# Reworking a nanobody's grip on a plasmid stabilization protein

A tyrosine stands in the middle of this site, on a helix, offering a binder both a flat aromatic ring and a polar hydroxyl. It belongs to a plasmid stabilization protein from unclassified Betaproteobacteria, and the chain studied here may be one domain of it. Around the tyrosine lie greasy side chains, several acids and an arginine. The binder is a nanobody, which reaches the site with its three variable loops, CDR1, CDR2 and CDR3.

The structures and binding outcomes below are all computed; nothing here was measured.

Target sequence: MQIVYRRAAEGEFYEAAVRYEDRSLGLGRRFIAEVDASLQRALEHPAIYAELYRGIRGVSVRGFPYTVYFRAERDRLVVMAVFHDKRDPKVWQGRA

Starting nanobody: QVQLQESGGGLVQAGGSLRLSCAKSGRSFFIITMGWFRQAPGKEREFVAAINMYKGSTNYADSVKGRFTILRDKGMNTAYLQMNSLEPEDTAVYYCAATNSFRLSGGDYDFWGQGTQVTVSS

Predicted starting complex, target first:
Amino acid sequence: MQIVYRRAAEGEFYEAAVRYEDRSLGLGRRFIAEVDASLQRALEHPAIYAELYRGIRGVSVRGFPYTVYFRAERDRLVVMAVFHDKRDPKVWQGRA
Amino acid sequence: QVQLQESGGGLVQAGGSLRLSCAKSGRSFFIITMGWFRQAPGKEREFVAAINMYKGSTNYADSVKGRFTILRDKGMNTAYLQMNSLEPEDTAVYYCAATNSFRLSGGDYDFWGQGTQVTVSS
Repeated sequence: MQIVYRRAAEGEFYEAAVRYEDRSLGLGRRFIAEVDASLQRALEHPAIYAELYRGIRGVSVRGFPYTVYFRAERDRLVVMAVFHDKRDPKVWQGRA
Repeated sequence: QVQLQESGGGLVQAGGSLRLSCAKSGRSFFIITMGWFRQAPGKEREFVAAINMYKGSTNYADSVKGRFTILRDKGMNTAYLQMNSLEPEDTAVYYCAATNSFRLSGGDYDFWGQGTQVTVSS
């Protein structure tokens, strides 16, 4: 099973990682690692993550105030958004 | 797991050109930087070039500046090394490497290809 990023989600992920790395050397790399780990857990058992909006589920990023929003498909897990927890959920919901 | 596969190596005459490709596959790791390294017989592996896969910013070893160009495709799955004005001293095994670090330096990389031979004849 494959992890695929939507273009908007990829941009969000990169920008967040850059912001963390600018704050402290190595923090952006740690953020990337924790997002990858969270997605690996979701890949193994996607159905245990509750549907939040029209087939989109969320997994929290350990140690960071971020949630990764994804849709599970037959042969892949599609990352729909990488959002700070305080951000308006209507933005990623509009991508459903 | 990230897998890297180099291609495009071979024999070329001095002054000639060659393009190497490195295809990234595997799906669980977000890669920021891809780079090229080379190792000639009896020498240590040395940095050649690196590219940020999203911004396209680059860094080159002084020995290849102006002759080599590192490029990426829009799908962010492939890095290329365009090698022009090749010299016999460029003969080496060329390795592709990838990392989630933002540094465009010859530091440690997380994933490595198996290498492709480039031989430049005089």

Residues are numbered sequentially along each chain, not by an antibody scheme. The central tyrosine is the target's Y14. Each step changes one or two binder residues in the best design so far, and a change is carried forward only if the predicted binding improves.

## 1. R27F and N52W

The first step made two replacements, R27F in CDR1 and N52W in CDR2. Predicted binding was about the same, so the starting design stayed in place.

Binder R27 had hydrogen-bonded to the target's Q2 and lain against it; F27 held no lasting contact. N52 had only grazed Y14, and W52 did no better. The nearby binder Y54 picked up a contact with the target's G11. The contacts do not clearly explain the tie, though that gain may have offset the loss at Q2.

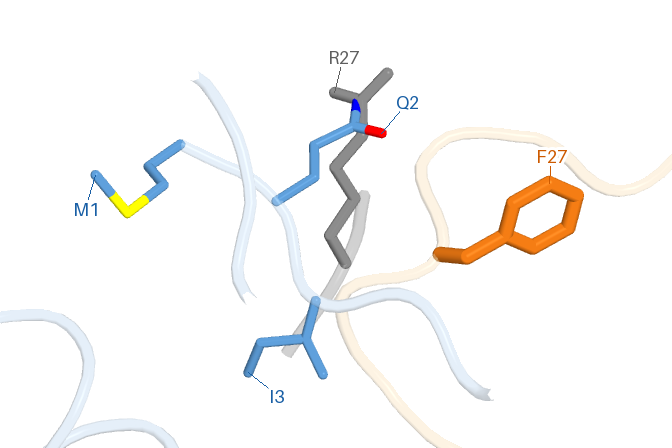
Close-up of R27F near target residues M1, Q2 and I3, with the old side chain in gray, the new one in orange and the target's residues in blue. Only one of the repeated predictions is pictured each time, with dashes for its possible hydrogen bonds; the text follows the consensus of the predictions, so the two can differ.

## 2. R27Y and F30Q

Both replacements here were in CDR1: R27Y and F30Q. The variant was expected to be a weaker binder, and it was set aside.

In the best design so far, binder F30 sat among the target's Y5, E10, F13 and I32, and its backbone hydrogen-bonded to D36. R27 held Q2. The model placed neither new side chain reliably, so their contacts cannot be read. One plausible reason for the loss is that glutamine is polar and suits a largely greasy pocket less well than phenylalanine, but the two changes were not separated.

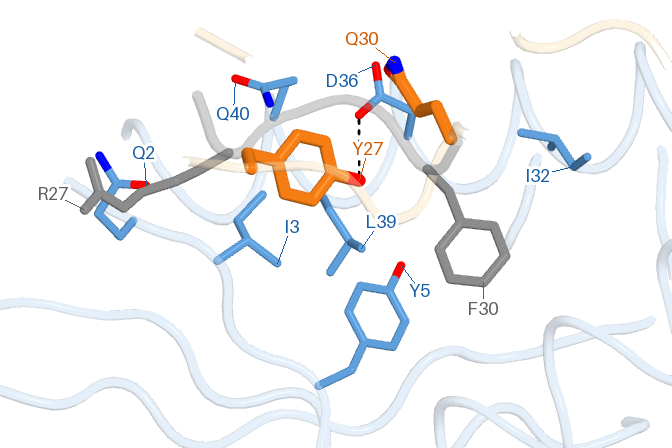
Close-up of F30Q and R27Y near target residues Q2, I3, Y5, I32, D36, L39 and Q40.

## 3. F29I and N52D

This step paired F29I in CDR1 with N52D in CDR2. The result was expected to be a far stronger binder, and it became the best design so far.

F29 had made only slight contact with the target's D36, while I29 rested firmly against it. D52 gained a hydrogen bond to Y14 and lay against its ring, where N52 had merely brushed it. Elsewhere, binder S28 now bonded to the backbone of the target's I3, and Y54 reached G11. The new bond to Y14's polar hydroxyl group may have helped, but the pair was tested together and neither change can claim the gain.

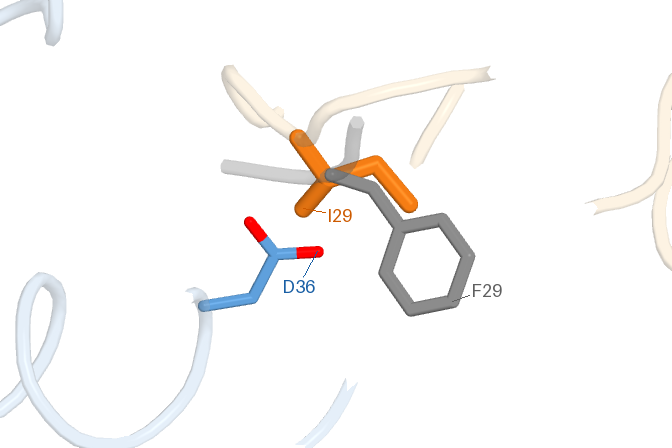
Close-up of F29I near target residue D36.

## 4. R27K and I32V

Two conservative CDR1 replacements followed, R27K and I32V. Predicted binding was stronger, and both were carried forward.

By now binder residue 27 lay against the target's Q40, and lysine kept that contact. Binder I32 had touched the target's Y14 and I32; the smaller V32 hardly reached either. Meanwhile binder F102 gained contact with Y14, and M76, outside the three loops, met E10. Perhaps the slimmer valine left room for these shifts, though the contacts do not settle it.

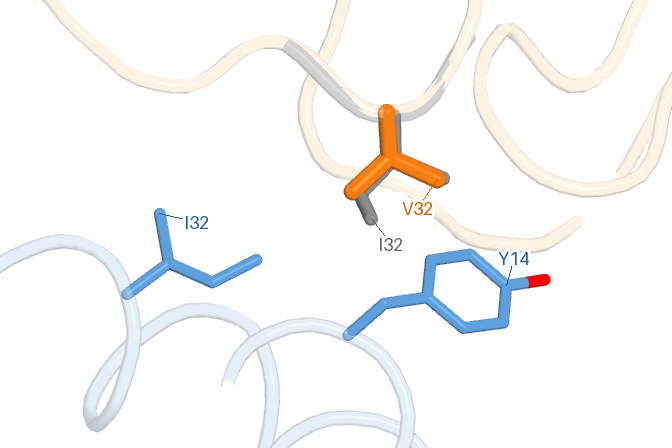
Close-up of I32V near target residues Y14 and I32.

## 5. F30L and Y54R

Next came F30L in CDR1 and Y54R in CDR2. Together they were expected to make a far weaker binder, so neither was kept.

L30 still met the target's F13, Y14 and I32, but lost Y5 and the backbone hydrogen bond to D36. Y54 had spanned E10, G11 and Y14; R54 kept only Y14. Contacts from K27, S28 and D52 also fell away, while N100 gained a hydrogen bond to the target's R29. Both replacements removed an aromatic ring, which likely cost contact surface, but their shares of the loss are unknown.

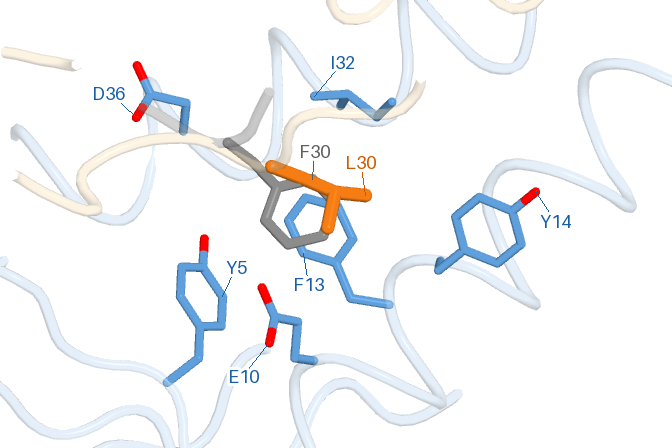
Close-up of F30L near target residues Y5, E10, F13, Y14, I32 and D36.

## 6. S28W and F102N

This step combined S28W in CDR1 with F102N in CDR3. Predicted binding was far weaker, and the best design so far stood.

S28 is small, and its side chain bonded to the backbone of the target's I3 while its own backbone bonded to Q40. F102 filled a broad patch made by Y14, A17, V18, E21, G28 and I32. Neither new side chain was placed with any certainty. Asparagine is smaller and more polar than phenylalanine, which probably suits that patch poorly; tryptophan's bulk may have added to the trouble.

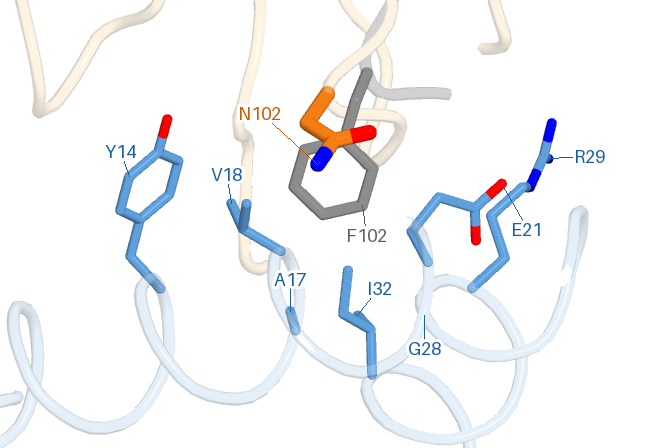
Close-up of F102N near target residues Y14, A17, V18, E21, G28, R29 and I32.

## 7. Y54G and S101T

Y54G in CDR2 was joined by S101T in CDR3. The variant was expected to be a weaker binder and was dropped.

With no side chain, G54 gave up E10 and G11 and kept only a trace of contact with Y14. T101, by contrast, settled against the target's R29, which S101 had scarcely met. F102 also lost Y14, and S28 lost its backbone bond to Q40. The missing tyrosine ring is a likely contributor, though the pairing leaves that unproven.

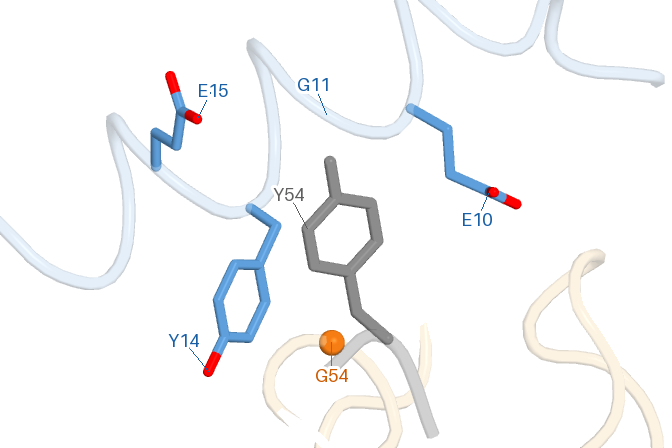
Close-up of Y54G near target residues E10, G11, Y14 and E15.

## 8. F102H

A single CDR3 replacement, F102H, was tried alone. Predicted binding was far weaker, and F102 stayed.

F102 had its usual broad contact with the target's Y14, A17, V18, E21, G28 and I32. The model gave no dependable placement for H102. Because nothing else changed, the predicted loss belongs to this replacement. Histidine is also a ring, but a more polar one, which may make it a poor substitute on this mostly greasy surface.

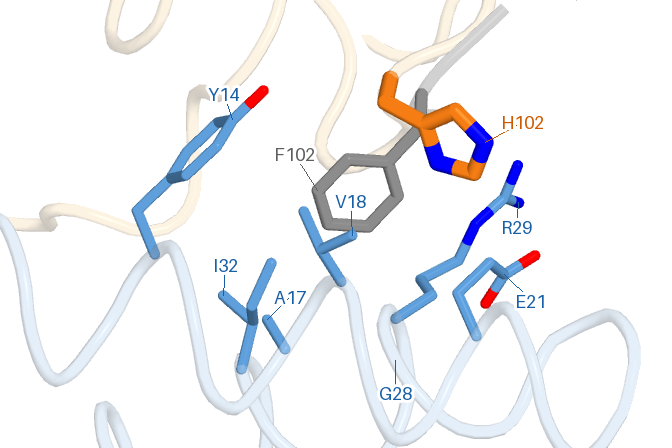
Close-up of F102H, with the variant laid onto the earlier design's placement, near target residues Y14, A17, V18, E21, G28, R29 and I32.

## 9. F30W and F102H

F102H returned, now beside F30W in CDR1. This pair too was expected to be a far weaker binder, and the best design so far was unchanged.

F30 had touched the target's Y5, F13, Y14 and I32, with its backbone bonded to D36. Neither W30 nor H102 could be placed reliably. Since F102H alone had already brought a large predicted loss, this step says little about tryptophan at position 30, except that it did not rescue the design.

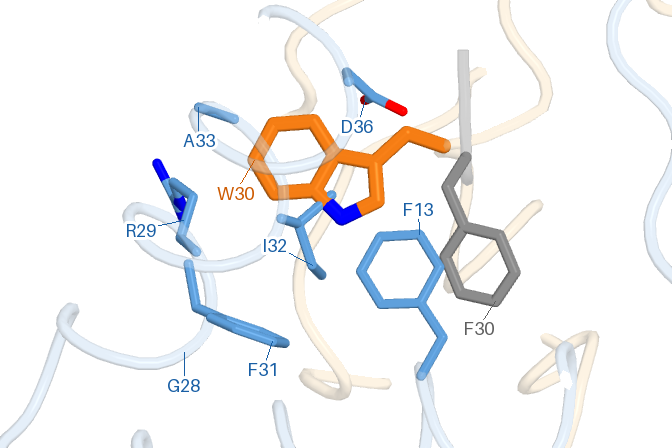
Close-up of F30W, with the variant laid onto the earlier design's placement, near target residues F13, G28, R29, F31, I32, A33 and D36.

## 10. S28N

S28N, in CDR1, was tested alone. Predicted binding was essentially level, so serine remained.

N28 kept the hydrogen bond to the backbone of the target's I3, added one to the backbone of M1, and lay against Q2 and I3. In exchange, the backbone bond to Q40 disappeared, K27 let go of Q40, and F30 lost Y14. Asparagine is polar like serine and can make similar bonds; its gains and losses may simply have balanced.

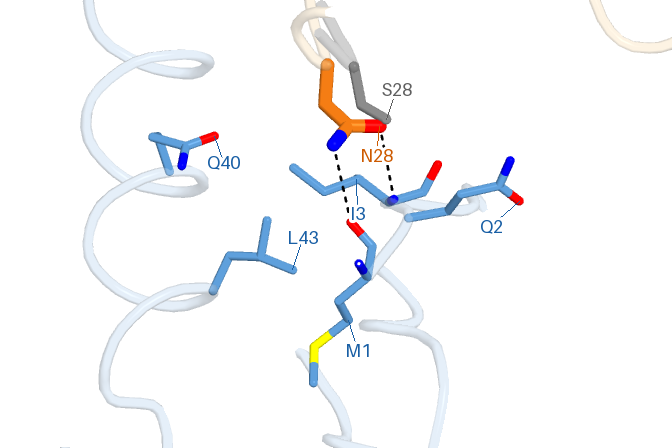
Close-up of S28N near target residues M1, Q2, I3, Q40 and L43.

## 11. N100I

In CDR3, N100I was made by itself. The variant was expected to be a stronger binder and became the best design so far.

N100 had met only the target's I32. I100 touched I32, A33 and R29, and the neighboring S101 gained a hydrogen bond to R29. A greasy side chain likely suits I32 and A33 better than a polar one, and here the predicted gain can be assigned to the single replacement.

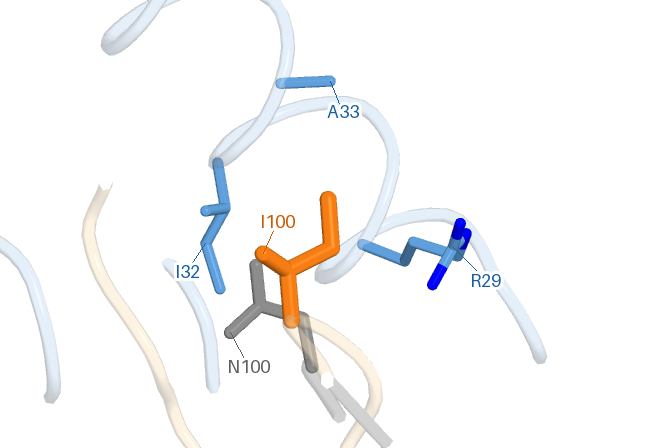
Close-up of N100I near target residues R29, I32 and A33.

## 12. D52T

D52T, in CDR2, was another lone replacement. Predicted binding was far weaker, and aspartate was retained.

D52 had hydrogen-bonded to the target's Y14 and rested against it. T52 held no lasting contact with the target. Threonine can form hydrogen bonds, but it is shorter than aspartate and uncharged, which may be why it failed to keep hold of the tyrosine.

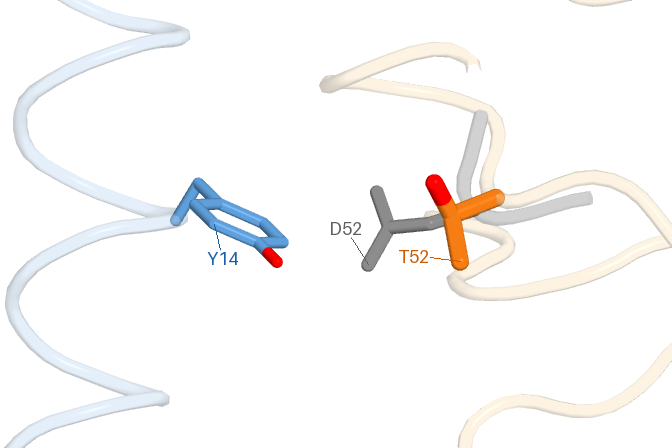
Close-up of D52T near target residue Y14.

## 13. Y54F and S101A

This step joined Y54F in CDR2 with S101A in CDR3. The outcome was an expected far weaker binder, and both were discarded.

F54 still met the target's E10 and Y14 but lost G11. A101 lost the hydrogen bond to R29 and kept only fleeting contact. Each replacement stripped off a hydroxyl group, so lost polarity may be part of the answer. Which one mattered more cannot be told.

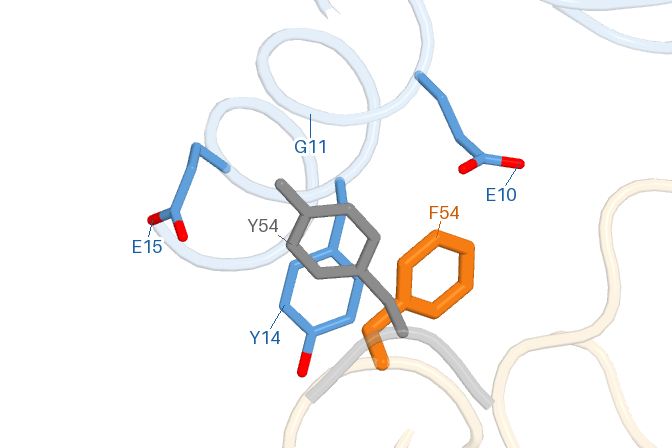
Close-up of Y54F near target residues E10, G11, Y14 and E15.

## 14. D52N and S101K

D52N in CDR2 came with S101K in CDR3. Predicted binding was far weaker, and the best design so far held.

D52 had gripped Y14, and S101 had bonded to the target's R29. Neither replacement was placed dependably. Lysine would bring a positive charge toward the positive R29, a probable source of repulsion, while asparagine removes the charge of D52. The two effects were not separated.

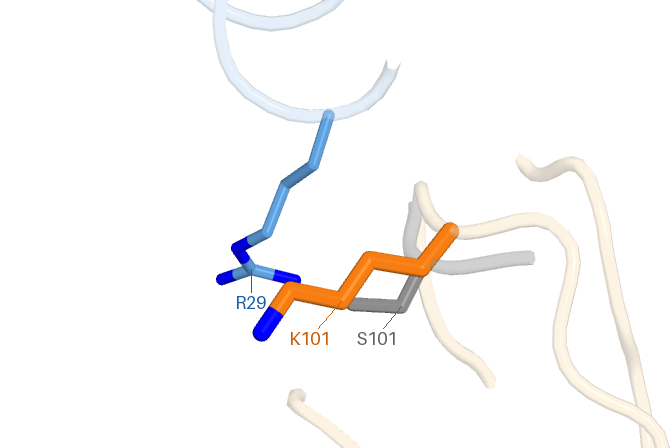
Close-up of S101K, with the variant laid onto the earlier design's placement, near target residue R29.

## 15. I100Q and F102M

Two CDR3 replacements were made together, I100Q and F102M. The pair was expected to be a weaker binder and was not kept.

Q100 formed a hydrogen bond to the target's D36 and still met I32, but gave up R29 and A33. M102 kept Y14, A17, V18 and E21 while losing G28 and I32. S101's bond to R29 and F30's contact with Y14 also went. Methionine is greasy but lacks an aromatic ring, which may explain its narrower coverage.

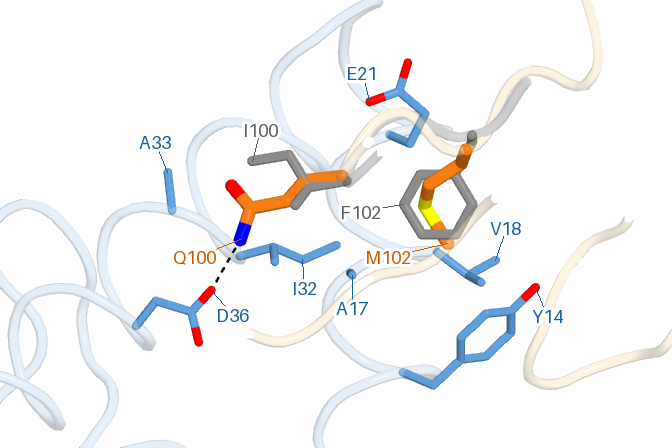
Close-up of F102M and I100Q near target residues Y14, A17, V18, E21, I32, A33 and D36.

## 16. F30K and I100V

F30K in CDR1 was combined with I100V in CDR3. Predicted binding was far weaker, so phenylalanine and isoleucine stayed.

K30 formed a salt bridge with the target's E10 and still met Y5 and F13, but lost Y14 and the backbone bond to D36. V100 kept R29 and I32 but not A33, plausibly because valine is smaller. I29 gained the target's I32, while S28 lost both its hydrogen bonds and K27 lost Q40. The new salt bridge evidently did not make up for the rest.

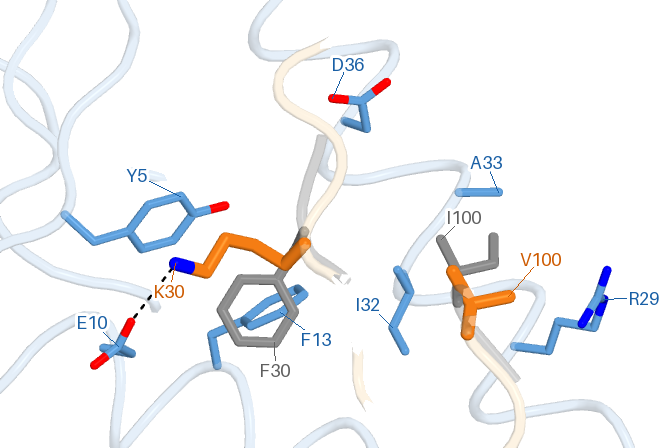
Close-up of F30K and I100V near target residues Y5, E10, F13, R29, I32, A33 and D36.

## 17. D110Y

D110Y, late in CDR3, was tried alone. The variant was expected to be a far weaker binder, and aspartate was kept.

D110 had formed a salt bridge with the target's R29. Y110 still hydrogen-bonded to R29 and lay against it, but I100 lost A33, S101 lost its bond to R29, and F102 lost G28. Tyrosine lacks the negative charge that pairs with arginine, a likely reason for the drop.

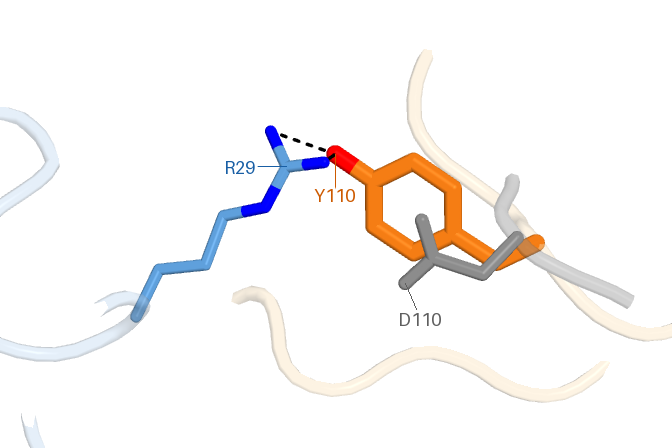
Close-up of D110Y near target residue R29.

## 18. Y54R and I100T

The last step paired Y54R in CDR2 with I100T in CDR3. Predicted binding was weaker, and neither replacement was adopted.

R54 made a salt bridge with the target's E10 and kept Y14, but lost G11. T100 hydrogen-bonded to R29 and met I32, giving up A33. S101 and S28 each lost a hydrogen bond. Threonine is smaller and more polar than isoleucine, which may suit the I32 and A33 surface less well, but the pair hides each part.

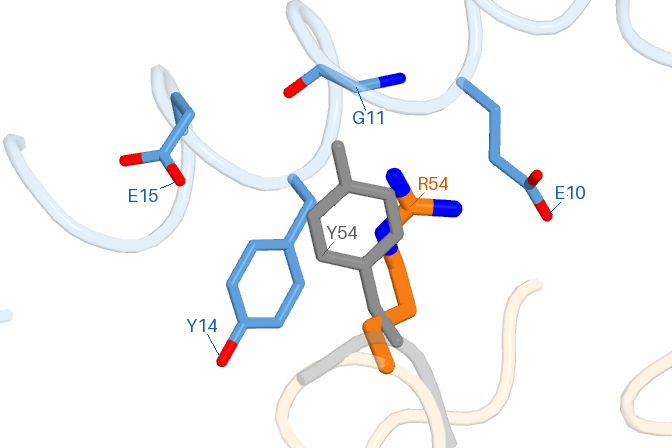
Close-up of Y54R near target residues E10, G11, Y14 and E15.

## The final design

The overall best was the design from step 11, carrying R27K, F29I, I32V, N52D and N100I. It is predicted to bind far more strongly than the starting nanobody.

Final nanobody: QVQLQESGGGLVQAGGSLRLSCAKSGKSIFIVTMGWFRQAPGKEREFVAAIDMYKGSTNYADSVKGRFTILRDKGMNTAYLQMNSLEPEDTAVYYCAATISFRLSGGDYDFWGQGTQVTVSS

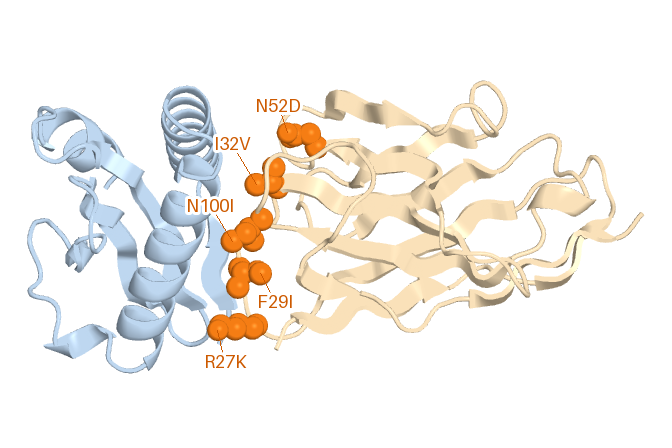
The whole final complex, with the target in pale blue, the binder in pale orange and the side chains that differ from the start shown as orange spheres.

## What this target wants from a binder

The clearest lessons come from replacements tested alone. The predictions favor a large, greasy aromatic at position 102, facing the target's Y14, A17, V18 and I32; histidine there was costly. They favor an acid at 52 to hold Y14, where threonine failed, and an acid at 110 to pair with the target's R29, where tyrosine fell short. At 100, isoleucine improved on asparagine beside I32 and A33. Position 28 seems to want a modest polar side chain, since serine and asparagine came out level.

Other positions carry more doubt. Every replacement of F30 or Y54 appeared in a losing design, always with a partner, so keeping both aromatics is the cautious choice. The same goes for S101, near R29. K27, I29 and V32 arrived in winning pairs, and their separate worth is unknown. K55 was never varied, but its modelled salt bridge with the target's E15 is a reason to leave it alone.

What to avoid, on these predictions, is polar or shrunken side chains on the greasy patch, and giving up the acids that face Y14 and R29. A new salt bridge is no guarantee either: two designs gained one with E10 and were still predicted to be weaker.